Design review of an antibody Fv against a DUF6429 protein

The target was a DUF6429 domain-containing protein from Pseudomonadota: MEIDKEKVDEAVLALLHLTLHDEGRAWKSFDWETLNRLHEKGLIQSPVSKAKSVVFTDKGLKESERLLHQLFAKQL

The starting Fv, with each chain numbered sequentially, was: VH: QVQLQQSGPRLVRPSQTLSLTCAISGDSVSSVALVWSWIRQSPSRGLEWLGRTSQTPSGRNKYAVSVESRITVNPDTSRNQFTLQLNSVTPEDTALYYCARIHLVGPLVGALDYWGQGTLVTVSS VL: QSALTQPASVSGSPGQSITISCTGTSSVDIGDHYVHWYQQHPDKAPKVLLYEDSKRPSGVSSRFSGSKSGNTASLTISGLQAEDQADYHCQSFDSSDRRVFGGGTKLTVL

All structures and outcomes here were predicted, and none was measured.

The first variant changed heavy P to R at position 57 and G to R at position 110, and was predicted to destabilize the complex greatly. Heavy G110 had made a backbone-to-backbone hydrogen bond with target E23, while heavy P57 had only grazed target E65. The variant could not be placed reliably on the target. An arginine may not have fitted where glycine lay so close, but neither change was tested alone.

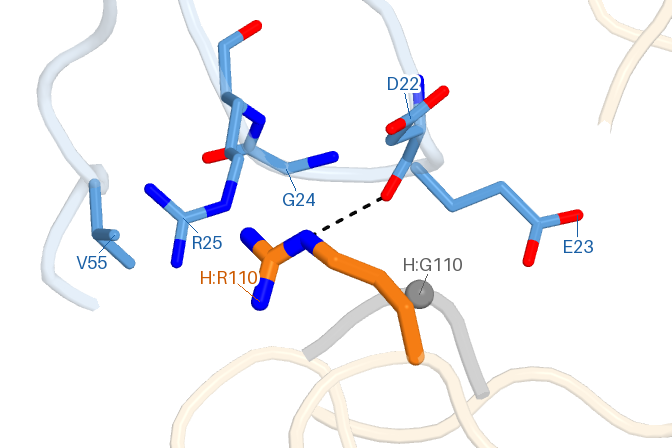
Heavy G to R at position 110 near target D22, E23 and G24, with the old residue gray, the new one orange and the target blue. In every panel, a dashed line is a polar contact in that particular model; the text counts only contacts that most of the models share.

Changing heavy V to I at position 32 and light D to S at position 97 gave a predicted gain. The larger heavy I32 reached target L61 as well as K62. Light S97 kept a hydrogen bond to the backbone of target D22 and added one to its side chain, where aspartate had brought a like charge. Relief of that repulsion and the extra packing may both have helped, although light Y34 lost its backbone bond to target D22. Both changes entered the working design.

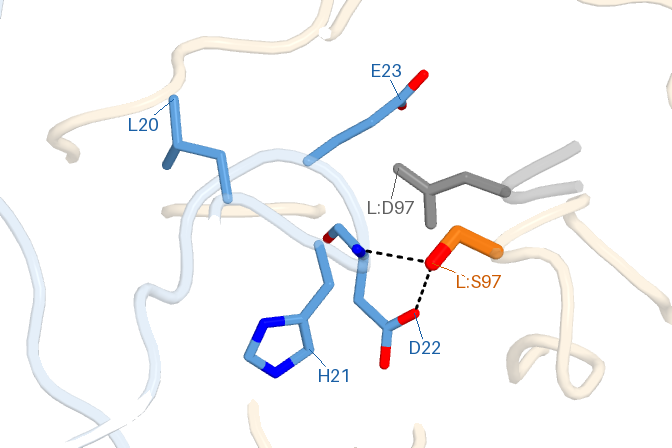
Light D to S at position 97, beside target H21 and D22.

With heavy P changed to L at position 57, the Fv was predicted to bind more tightly. Both residues rested against target E65, but leucine also formed a backbone hydrogen bond to it. Proline lacks a backbone NH, so supplying one plausibly explained the gain. The change was kept.

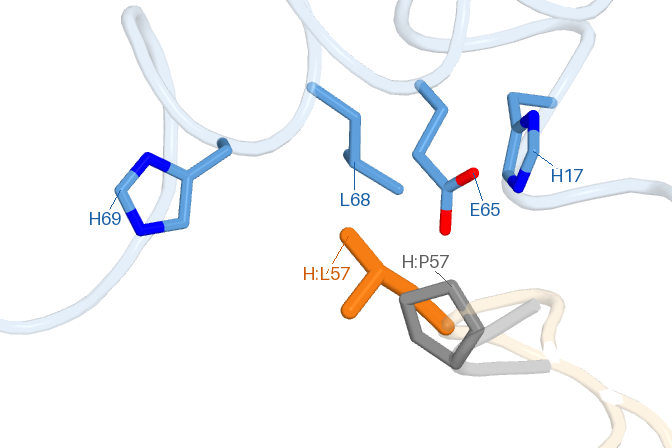
Heavy P to L at position 57, with target E65 and L68.

The next variant changed light D to Y at position 32, D to G at 94, S to T at 97 and R to Y at 99. Predicted affinity was about the same. Light T97 touched target D22 without serine's hydrogen bonds, and light Y99 replaced a salt bridge to target E23 with a hydrogen bond and packing. The other two positions made little or no contact. New packing may have offset the lost polar contacts, and the working design stood.

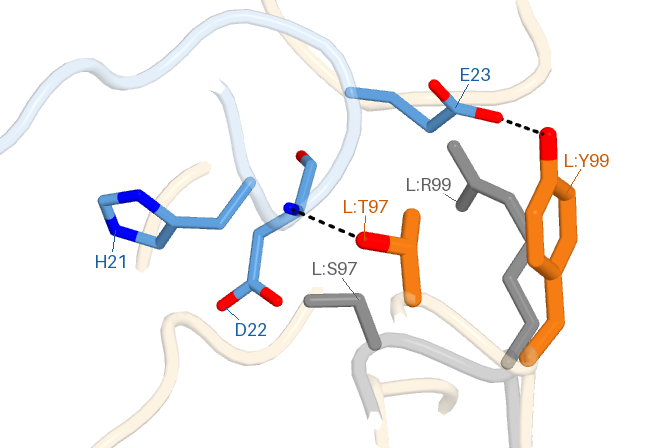
Light S to T at position 97 and R to Y at 99, near target D22 and E23.

Heavy R to Y at position 52, together with light R to K at position 99, left predicted binding essentially unchanged. Heavy Y52 lay against target E23 instead of forming a salt bridge, while light K99 preserved its own bridge to that residue. At target E65, heavy L57 lost its contacts and heavy R60 gained a salt bridge. These trades apparently balanced, and neither change was kept.

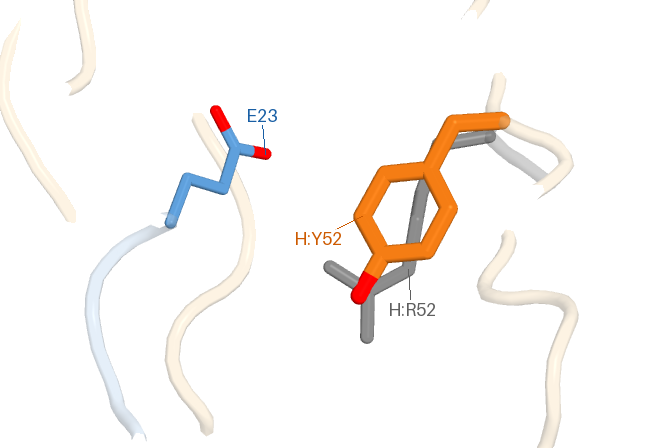
Heavy R to Y at position 52, beside target E23.

Changing heavy H to S at position 103 was predicted to stabilize the complex. Histidine had brushed target E23 and D58, serine brushed only E23, and heavy S58 lost a hydrogen bond to the backbone of target H17. The contacts did not explain the gain. Heavy S103 joined the working design.

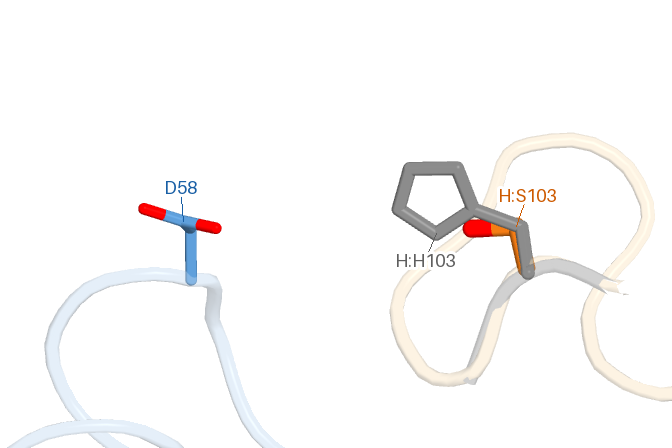
Heavy H to S at position 103, with target D58.

Light F to N at position 93 brought a large predicted loss. Both side chains sat against target D22, so the contacts offered no clear cause. The aromatic ring may have filled space or supported neighboring loops in a way that the small, polar asparagine could not. Phenylalanine stayed.

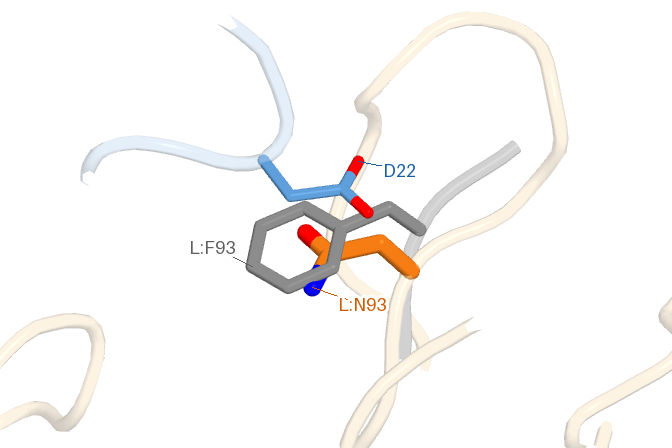
Light F to N at position 93, next to target D22.

Another variant combined heavy I to V at position 32 and V to N at 105 with light F to K at 93 and S to D at 97. It was predicted to bind far more weakly and was set aside. No dependable model of the complex emerged. Heavy V105 had nestled against target F56, T57 and L61, a patch that may have suited asparagine poorly. The variant also removed the ring at light 93 and reversed an earlier favorable pair, so the loss could not be assigned to one change.

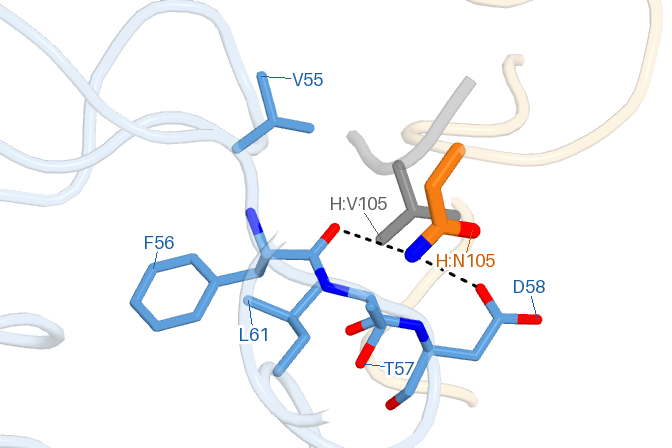
Heavy V to N at position 105, with target F56, T57 and L61.

Changing light Y to F at position 34 was predicted to be neutral. Either ring leaned on target R25, suggesting that the hydroxyl contributed little at this stage. The working design retained tyrosine.

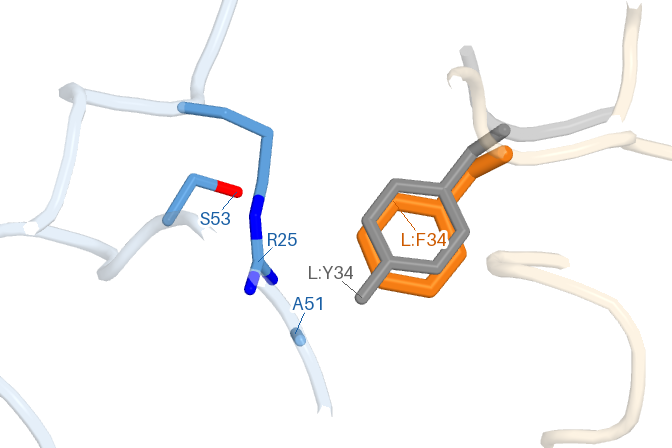
Light Y to F at position 34, near target R25.

Heavy L to I at position 104 made no appreciable difference to predicted affinity. Isoleucine kept the contacts with target G24 and L61 but gave up target E23, which heavy V35 now touched. The site appeared to accept either aliphatic shape, and leucine remained.

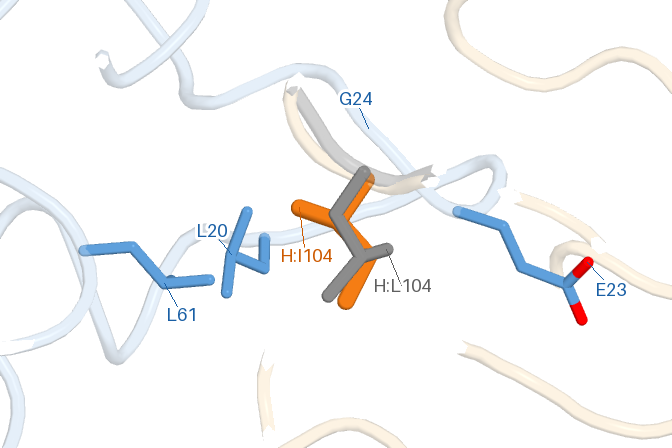
Heavy L to I at position 104, among target E23, G24 and L61.

With heavy A to N at position 33 and T to Y at position 56, predicted affinity was lower. Both positions had been marginal contacts. Heavy N33 now hydrogen-bonded to target D58 and touched L61, and heavy Y56 reached target L20. However, heavy I32 lost target L61, and heavy V105 lost its backbone bond to target Q45. The larger residues may have displaced more valuable contacts than they made, and both were dropped.

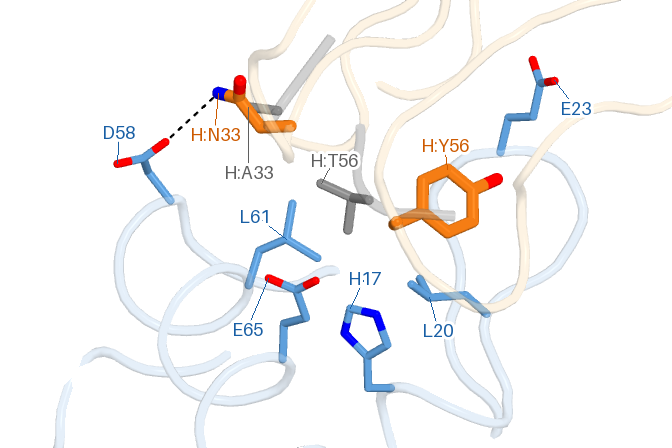
Heavy A to N at position 33 and T to Y at 56, with target L20, D58 and L61.

The next variant changed heavy Q to M at position 55, S to T at 58, G to L at 59 and V to T at 105, and predicted affinity was higher. Where serine had made no lasting contact, heavy T58 hydrogen-bonded to the backbone and side chain of target H17 and lay against H17 and L18. Heavy T105, similar in shape to valine but bearing a hydroxyl, kept the old contacts and added packing and a hydrogen bond with target D58. Heavy M55 only skimmed target E65, and heavy L59 had no steady partner. The threonines seemed the likeliest contributors, though neither was isolated. All four changes were carried forward.

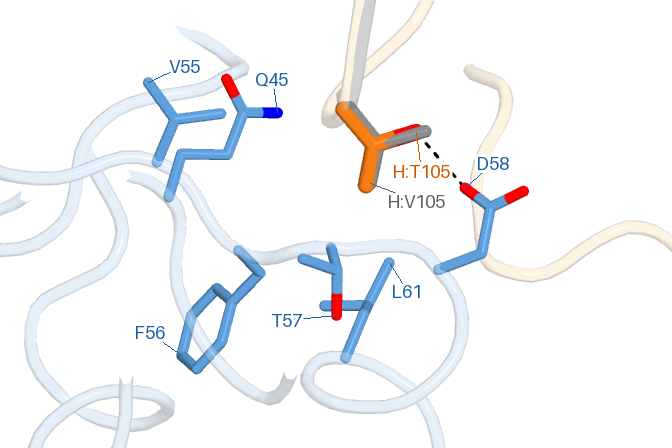
Heavy V to T at position 105, with target Q45, F56, T57, D58 and L61.

Heavy I to R at position 102, T to V at 105 and V to L at 109, plus light E to D at 52, produced a large predicted loss. Heavy R102 gained a hydrogen bond to the backbone of target E23, and light D52 kept the salt bridge to target R25. But heavy V105 lost target F56, T57 and D58, heavy L109 lost target G24, and heavy T58 lost its bonds to target H17. Valine had reached target F56 and T57 earlier, so the accompanying changes may have shifted the loop. None was adopted.

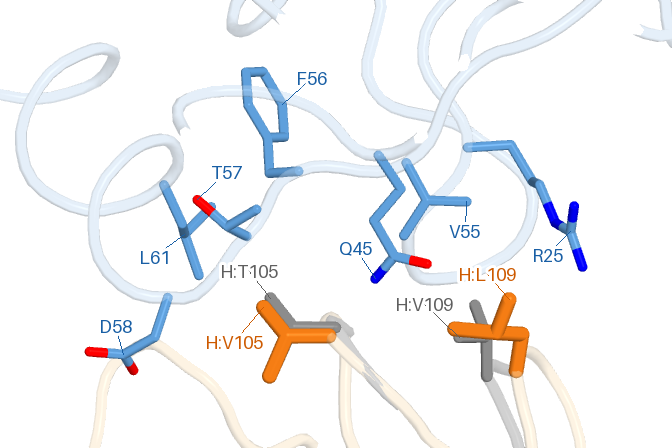
Heavy T to V at position 105 and V to L at 109, near target V55, D58 and L61.

Combining heavy I to L at position 32 and S to R at 103 with light Y to A at 34 and F to H at 93 was predicted to destabilize the complex severely. Heavy L32 lost close contact with target L61 and K62, and light A34 scarcely reached target R25. Heavy R103 stayed peripheral, and light H93 still met target D22. Elsewhere, heavy T105 lost its backbone bond to target Q45. Looser packing in both chains was a plausible cause, and the working design was retained.

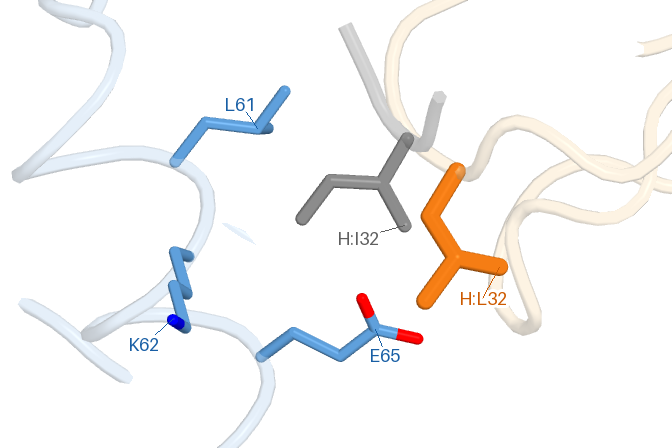
Heavy I to L at position 32, with target L61, K62 and E65.

After light H was changed to D at position 33 and Y to W at position 34, predicted affinity was much lower. Light D33 replaced a hydrogen bond to target D22 with a nearby like charge. Light W34 spread over target G24, R25 and V55, but the salt bridge from light E52 to target R25 disappeared. Repulsion, crowding or both may have outweighed the wider contact, and the pair was not kept.

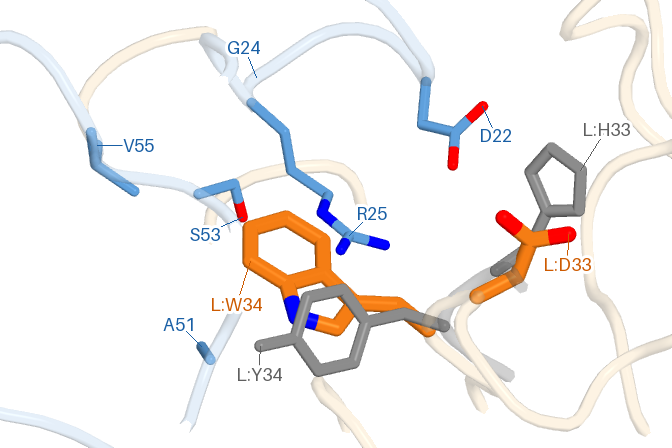
Light H to D at position 33 and Y to W at 34, near target D22, R25 and V55.

The best design overall carried heavy I32, M55, L57, T58, L59, S103 and T105 with light S97. It had a confidently modelled interface and was predicted to bind far more tightly than the start.

Its sequence was: VH: QVQLQQSGPRLVRPSQTLSLTCAISGDSVSSIALVWSWIRQSPSRGLEWLGRTSMTLTLRNKYAVSVESRITVNPDTSRNQFTLQLNSVTPEDTALYYCARISLTGPLVGALDYWGQGTLVTVSS VL: QSALTQPASVSGSPGQSITISCTGTSSVDIGDHYVHWYQQHPDKAPKVLLYEDSKRPSGVSSRFSGSKSGNTASLTISGLQAEDQADYHCQSFDSSSRRVFGGGTKLTVL

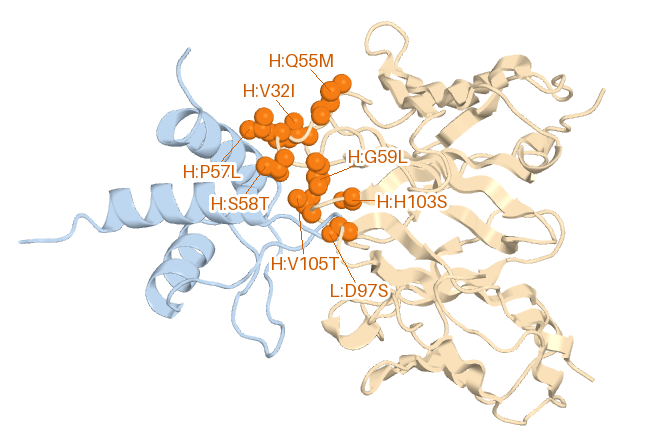
The final complex, with the target pale blue, the Fv pale orange and side chains that differ from the start as orange spheres.

Around target D22 and E23, the predictions favored hydrogen-bond donors and positive charge: light H33 and S97 for D22, and heavy R52 and light R99 for E23. Tyrosine was tolerated in place of either arginine within combined variants. Phenylalanine was preferred at light 93, and target R25 was served by light E52 and a tyrosine or phenylalanine at light 34.

On the heavy chain, they favored medium-sized aliphatic residues at 32, 104 and 109, against target L61, K62, G24 and V55. The preferred design also had threonine at heavy 58 and 105 for target H17 and D58, leucine rather than proline at heavy 57 for target E65, and a small serine at heavy 103. The predictions argued against acidic residues beside target D22 and against replacing light F93 with a polar residue. Less certainly, since the changes came in groups, they disfavored bulk at heavy G110 and larger side chains that gained contacts at the expense of existing ones, such as the bond to target Q45 or the salt bridge to target R25.